Mutations in a minibinder against a BON domain-containing protein

The target was a BON domain-containing protein from Actinomycetota.

Target sequence: MSDMANTAIDDRASAERVREHADELRAAAHEIGVTDVRLLDNGVVVVHSDDPGYRHVIALVGRARDIVGSYVHVITDDVPAAVGAPPL

Starting binder: MTKEEVKEELVKDFKVYVEKEGERISREKVREMIANLLEYAKEYYPEEGFEDKDADEIFEEVYQ

Predicted structure:
């Protein structure tokens, strides 16, 4: 059964909590090298990354956890779930 | 990218992350991060057939 991965994200930060830290999250994203930081209503952060690997997404998830105090789900802007996300 | 290429990249990138974070990040949280990223890899590479056991394999290799 694959549901352990799905249950792992039930601690994640709400969009409201993410927005409370928007300036810090934008600064962390710029420091890491990702751009066009956006936020979905469910608390998922969307970024643009020109890097072929996952290092920047991984790094931002880790930094965002430190900034916000709980898990922040980060995706790249090339997946269907990212469509229509407004700027953070 | 093939499934094997994606998995190799994730192992490499998570090893860097875990080394940088040290005691600040638990193994349990790293496993959850891996599973989360594989959920999106299924969307990027649907034909490659990613499964939940792939997250376990990546996790084990990161912490070898």
């Amino acid at each position: 059964m694959s549901d352990m991965a799905n249950t792992a994200i039930d601690d994640r930060a709400s969009a409201e909590r993410v927005r409370e830290h928007a300036d810090e999250l934008r600064a962390a994203a710029h420091e890491i090298g990702v751009t066009d930081v956006r936020l979905l209503d469910n608390g998922v952060v969307v970024v643009h990354s020109d890097d072929p690997g996952y290092r920047h997404v991984i790094a931002l998830v880790g930094r965002a956890r430190d900034i916000v105090g709980s898990y922040v789900h980060v995706i790249t802007d090339d997946v269907p779930a990212a469509v229509g996300a407004p700027p953070l | 990218m093939t499934k094997e290429e994606v998995k190799e990249e994730l192992v490499k990138d998570f090893k860097v992350y875990v080394e940088k974070e040290g005691e600040r990040i638990s193994r349990e949280k790293v496993r959850e991060m891996i599973a989360n990223l594989l959920e999106y890899a299924k969307e990027y590479y649907p034909e490659e057939g990613f499964e939940d056991k792939d997250a376990d394999e990546i996790f084990e290799e990161v912490y070898q």

All structures and binding outcomes described here were predicted by computation, and none came from an assay.

The first mutant of the binder, F14W/E39K, was predicted to be strongly deleterious relative to the starting design. F14, in the binder's first helix, had rested against target I58, whereas E39, in the second helix, had no consistent partner. The mutant could not be placed reliably on the target, and the effect of the larger ring could not be separated from that of the charge reversal. The starting design remained the incumbent, the design to beat.

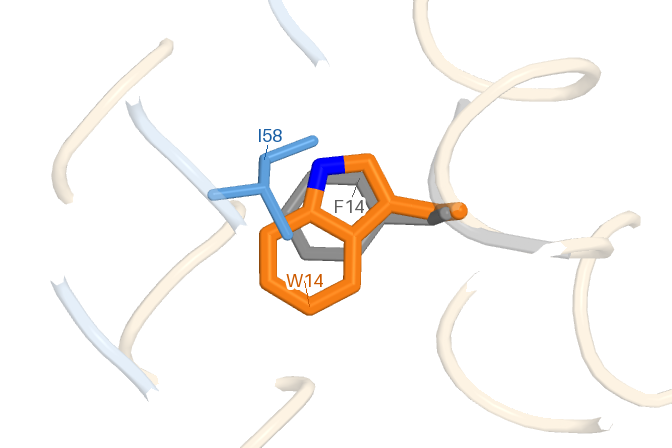
F14W near target I58, overlaid on the earlier pose, with the old side chain gray, the new one orange and target residues blue. These views use one predicted model apiece and draw its polar contacts as dashes; only those that persist from model to model count as bonds in the text.

With E9I, predicted affinity fell sharply. E9, in the binder's first helix, had lain against target G53 and Y54, and no dependable binding mode emerged without it. A short, branched hydrocarbon may be a poor substitute for a flexible side chain that can touch a ring while keeping its charged tip in water.

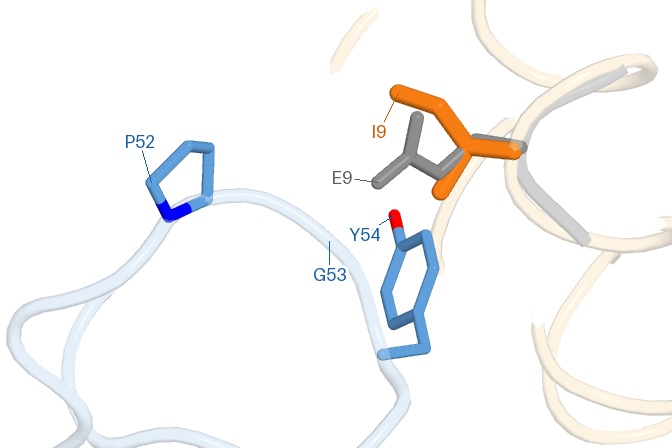
E9I beside target P52, G53 and Y54.

E9N/L10I was inferior to the incumbent by the score. Both original residues had touched target Y54, and the mutant's placement was uncertain. Asparagine shortens the reach of position 9, while isoleucine moves the branch of position 10 closer to the backbone, so either could have loosened the fit around the tyrosine.

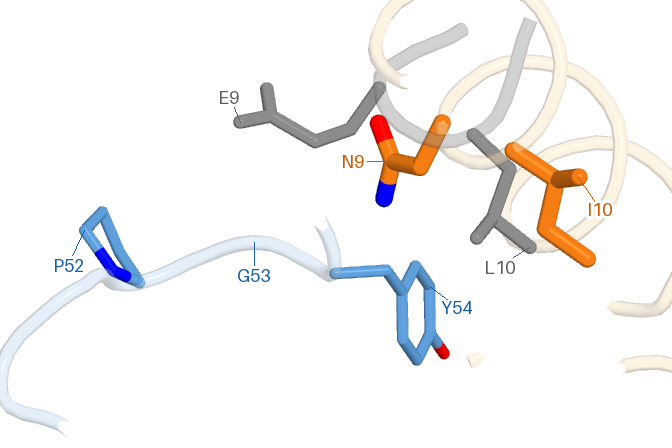
E9N/L10I with target P52, G53 and Y54.

D13Y/A35W was predicted to weaken binding greatly. Binder D13, in the first helix, had lain against target Y54 and R55 and hydrogen-bonded to the backbone of both; A35, in the second, had no regular contact. The mutant had no well-defined position. A small carboxylate suits exposed backbone NH groups at the start of a target helix, a role tyrosine would probably fill badly, although A35W may also have contributed.

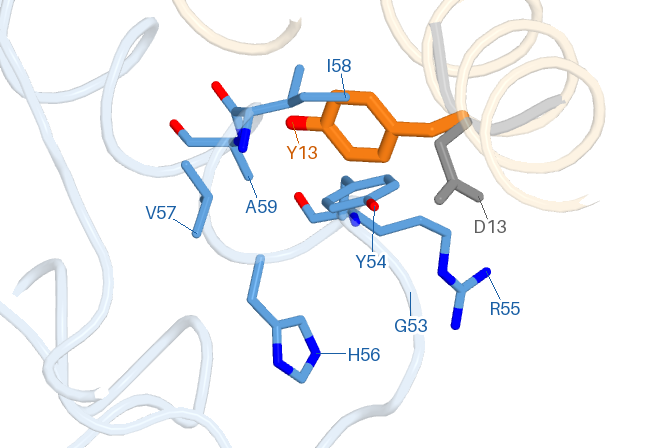
D13Y overlaid on the earlier pose, near target Y54, R55 and I58.

For D13E/R24M, the predicted loss of affinity was also large, and the model settled on no reliable complex. Glutamate kept the charge of D13 but added a methylene, which may have carried the carboxylate past its backbone partners. Binder R24, in the first helix, had only grazed target R65, yet its replacement could not be excluded as a cause.

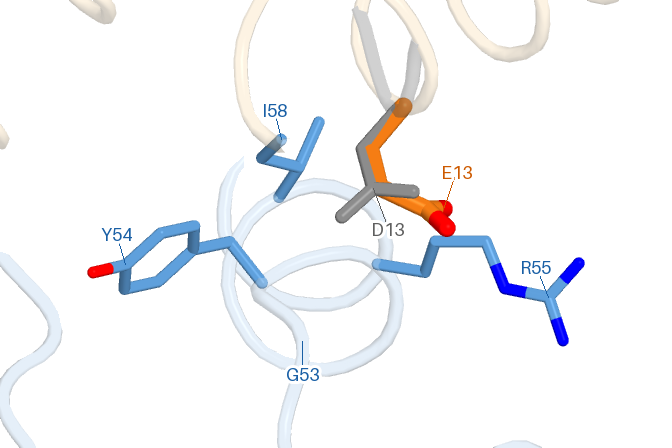
D13E overlaid on the earlier pose, with target G53, Y54, R55 and I58.

The single mutation F14L was predicted to be deleterious. The binder's phenylalanine had covered target I58, whereas the leucine mutant docked ambiguously. Both side chains are hydrophobic, which suggested that this spot needed the size or flat face of a ring as well.

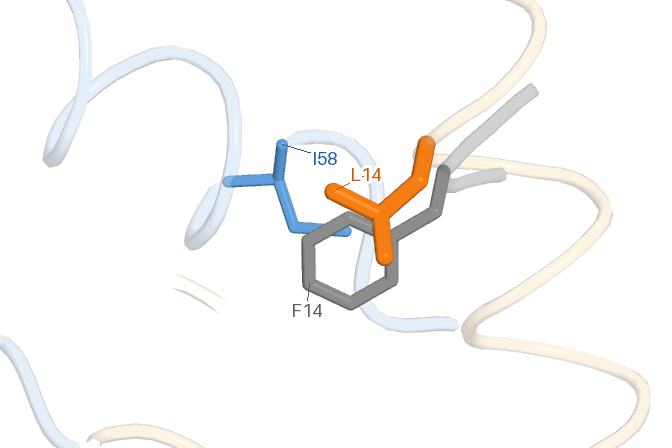
F14L next to target I58.

L10M lowered predicted affinity. The contact between binder L10 and target Y54 gave way to an uncertain arrangement of the chains. Methionine is similar in volume but unbranched and more flexible, and may have offered the tyrosine a less definite surface.

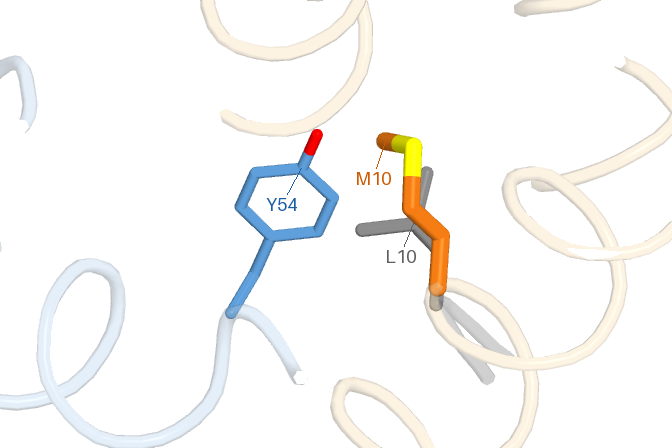
L10M next to target Y54.

L10Y/D13R was far inferior by the score and yielded no trustworthy complex. It altered both the leucine touching target Y54 and the aspartate bonded to the neighboring backbone. Arginine cannot accept those hydrogen bonds and would bring positive charge toward target R55, while tyrosine might crowd target Y54. None of the mutations to this point was retained.

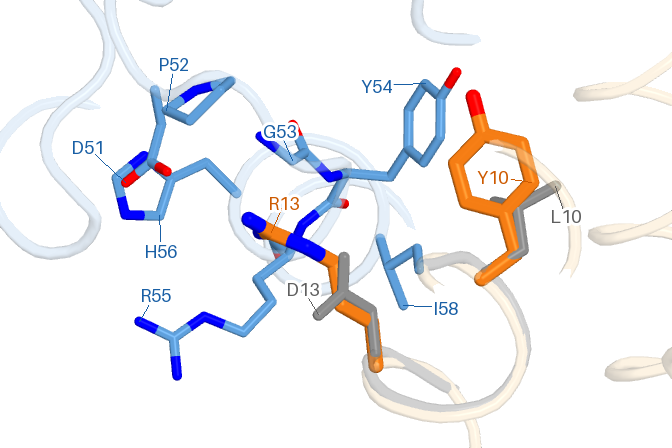
L10Y/D13R overlaid on the earlier pose, around target G53, Y54, R55 and I58.

Y40N was predicted to be beneficial and became the incumbent. In the binder's second helix, Y40 had hydrogen-bonded to target H73 and touched both H73 and I75 on a target strand. N40 kept the interactions with H73 but gave up I75, and the binder shifted. Binder V16 now met target R55, and binder M33 reached target I58 and G62. In exchange, binder D13 lost its bond to the target R55 backbone, binder Y17 left target G62, and binder Y44 left target V79. The smaller polar side chain may have let the helices settle more favorably without sacrificing the histidine bond.

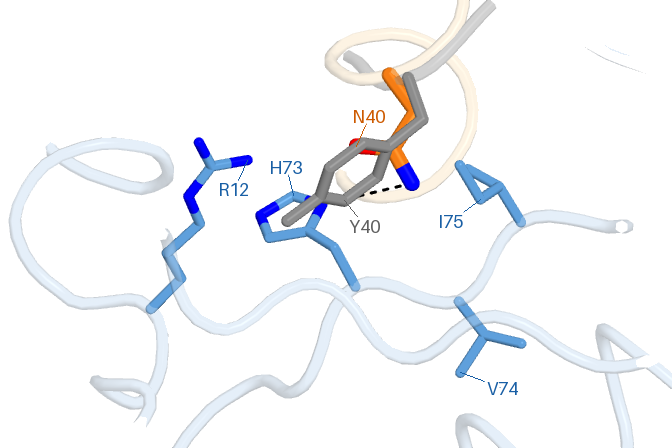
Y40N with target R12, H73, V74 and I75, the old binder overlaid on the new pose.

Against this incumbent, D13H/E43R caused a steep fall in predicted affinity. Binder D13 had still been bonded to the backbone of target Y54, and binder E43, in the second helix, had formed a salt bridge with target R12. The mutant's position was unresolved. Each mutation removed a carboxylate near a target arginine, and E43R could have turned attraction into repulsion.

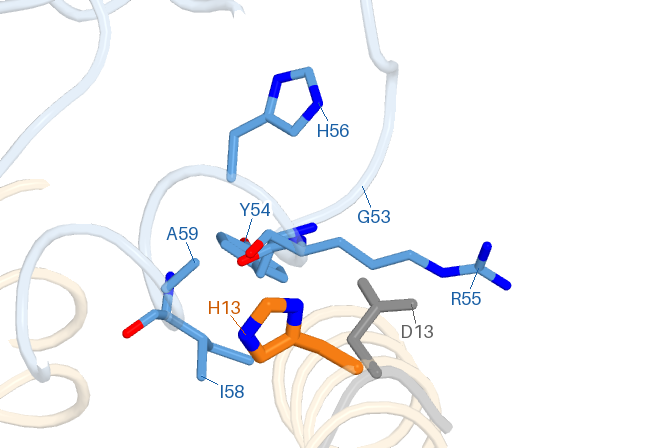
D13H overlaid on the earlier pose, near target Y54, R55 and I58.

D13Q/F14W was predicted to be highly deleterious. Neither the backbone bond from binder D13 to target Y54 nor the contact of position 14 with target I58 could be confirmed in the poorly defined complex. Glutamine is longer than aspartate and uncharged, so it plausibly fitted the backbone site less well, but the pairing left its share of the loss unknown.

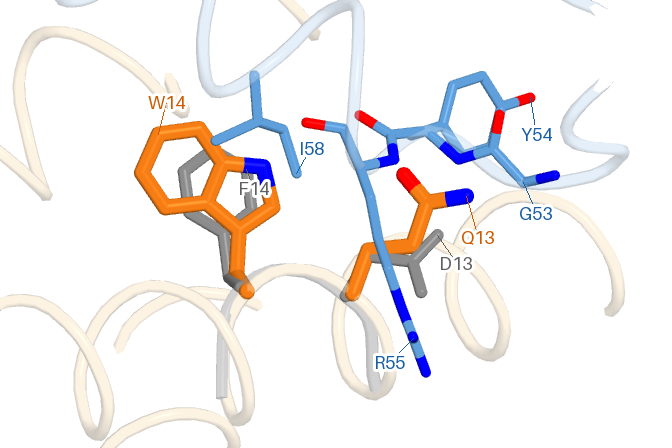
D13Q/F14W overlaid on the earlier pose, with target Y54, R55 and I58.

L10A/N40H scored far below the incumbent, with no convincing placement. Alanine removed most of the binder side chain that had touched target Y54, and histidine replaced the amide bonded to target H73 with a bulkier ring. Since both helices were altered at the interface, either change could have been responsible.

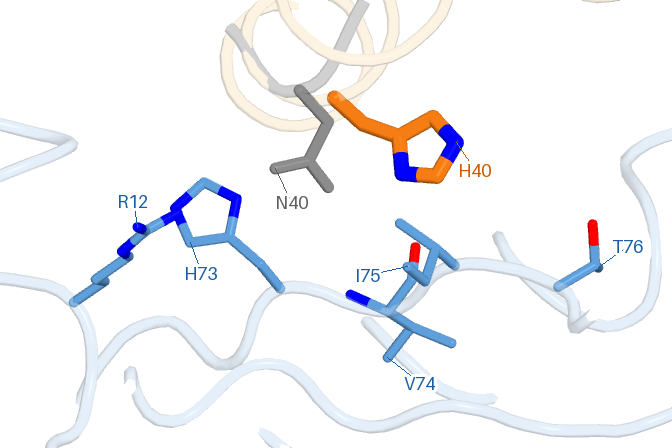
N40H overlaid on the earlier pose, beside target R12, H73 and I75.

N36A/N40R was expected to bind much more weakly. Binder N36, a turn before N40 in the second helix, had lain against target Y71, and N40 against target H73. The mutant found no settled position. Alanine offered less surface to the tyrosine, and arginine introduced a long cation in the vicinity of target R12, both plausible liabilities.

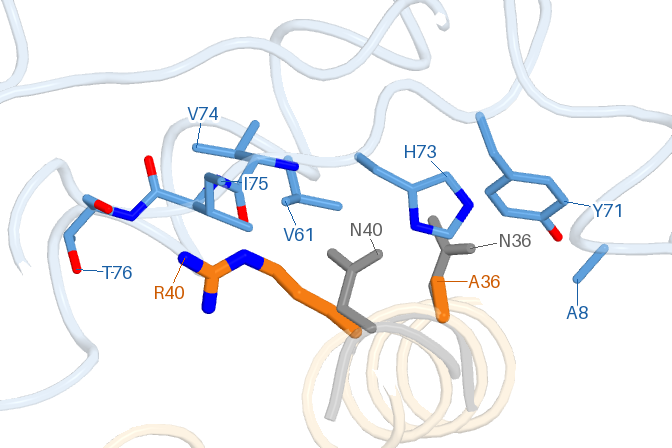
N36A/N40R overlaid on the earlier pose, near target A8, Y71 and H73.

Predicted affinity dropped heavily with Y17K/E39A. Binder Y17, in the first helix, had covered target I58 and A59, while binder E39 still lacked a stable partner. No reliable complex was obtained. Exchanging a ring for a charged chain over this nonpolar patch was the likelier cause, though it was not isolated.

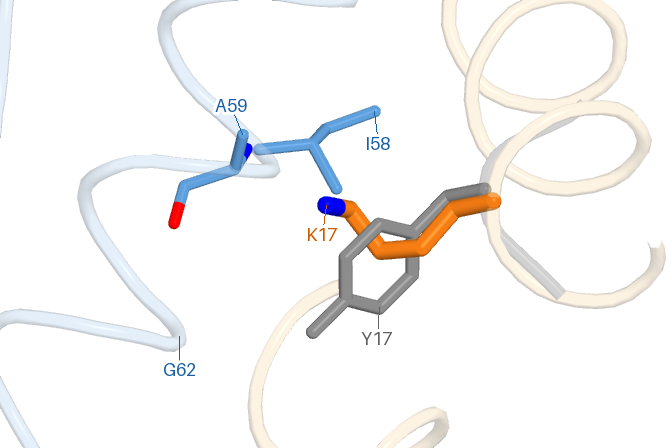
Y17K overlaid on the earlier pose, with target I58, A59 and G62.

Y17D alone was predicted to weaken binding severely, and its docking was likewise indeterminate. Aspartate could hardly cover target I58 and A59 as the ring had, and it placed a charge beside hydrocarbon. Together with the lysine mutant, it suggested that this patch disfavored charge of either sign. The Y40N design remained the incumbent.

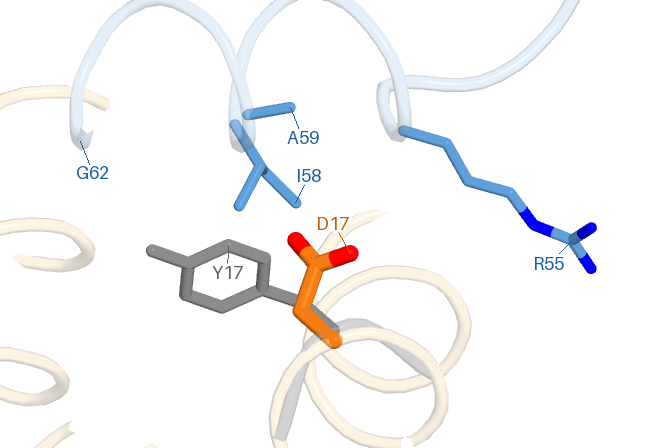
Y17D overlaid on the earlier pose, with target R55, I58, A59 and G62.

F14W/K29E was predicted to strengthen binding greatly, and both mutations were carried forward. W14 retained the contact with target I58 using a broader ring. In the binder's second helix, K29 had formed a salt bridge with target D66; E29 instead lay along target R65 and paired with its charge. Binder Y17 regained target G62, binder L37 met target V57, and binder M33 moved from target I58 and G62 to R65, while binder V6 lost target Y54. The new ion pair may have suited the site better, but neither mutation was tested alone. F14W had appeared in two much poorer mutants, so its accompanying mutations or the background evidently mattered.

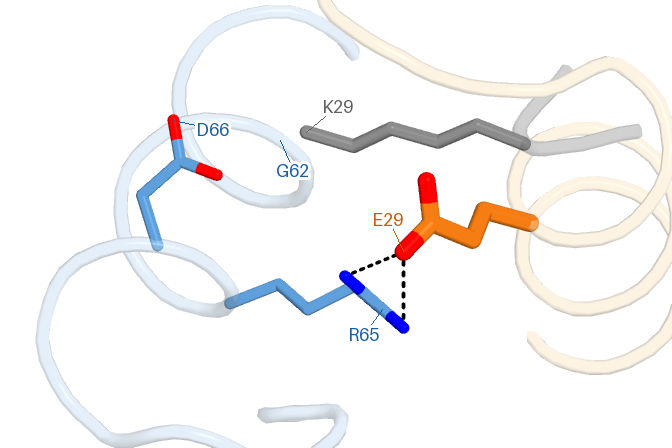
K29E beside target G62, R65 and D66.

L37Y/E48Y was superior by the score and replaced the incumbent. Binder L37, in the second helix, had touched target V57 and made a backbone hydrogen bond with target Y71. Y37 preserved that bond and rested against target H73 instead of V57. Position 48, in a binder loop, had no persistent target contact before or after. As the binder shifted, its V6 recovered target Y54, its E39 met target I9, and its N40 hydrogen-bonded to target R12. Binder N36 lost its own bond to R12, and binder M33 left target V61 and Y71. Ring contact with the histidine was a plausible source of the gain, although an indirect effect of E48Y remained possible.

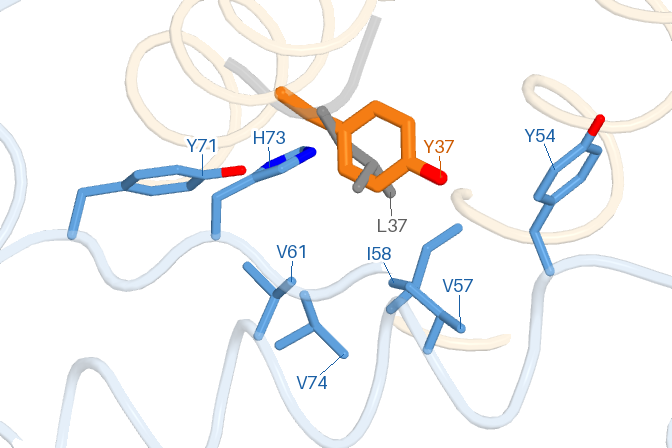
L37Y among target V57, I58, V61, Y71 and H73.

W14V was predicted to be strongly deleterious and was discarded. The binder's tryptophan had lain over target I58, and with valine the complex was no longer well defined. As with leucine earlier, a smaller aliphatic side chain apparently could not supply the surface of an aromatic one.

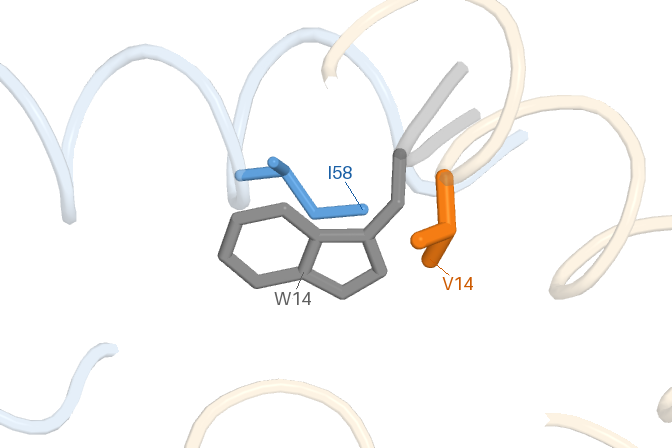
W14V next to target I58.

The best design overall carried F14W/K29E/L37Y/Y40N/E48Y. It was far superior to the starting binder by the score, and its interface was predicted with confidence.

Final binder: MTKEEVKEELVKDWKVYVEKEGERISREEVREMIANYLENAKEYYPEYGFEDKDADEIFEEVYQ

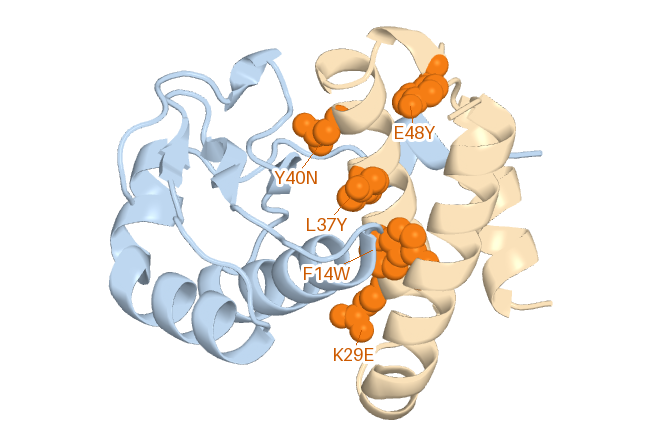
The final complex, with the target pale blue, the binder pale orange and side chains that differ from the start as orange spheres.

Taken together, the predictions favored a first binder helix fitted closely to the target helix bearing Y54, R55 and I58. Binder V6, E9 and L10 surrounded target Y54, binder D13 supplied a short acidic side chain to its backbone, and binder V16 met target R55. Aromatic residues at binder positions 14 and 17 covered target I58. Farther along, complementary charges paired binder R24 with target D66 and binder E29 with target R65.

On the second helix, the predictions favored a small polar residue at position 40, between target R12 and H73, and were consistent with a ring at position 37 against H73. Binder N36 touched target Y71 and bonded to the backbone of target A8, while binder Y44 and Y45 extended the interface to target V79, with Y44 also touching target H73 and I75. The changes to avoid, on these predictions, were isoleucine at binder position 9, methionine at 10, smaller aliphatic residues at 14 and charge at 17. Every replacement of D13, and histidine or arginine at 40, also fared badly, although these were only ever tested alongside another mutation.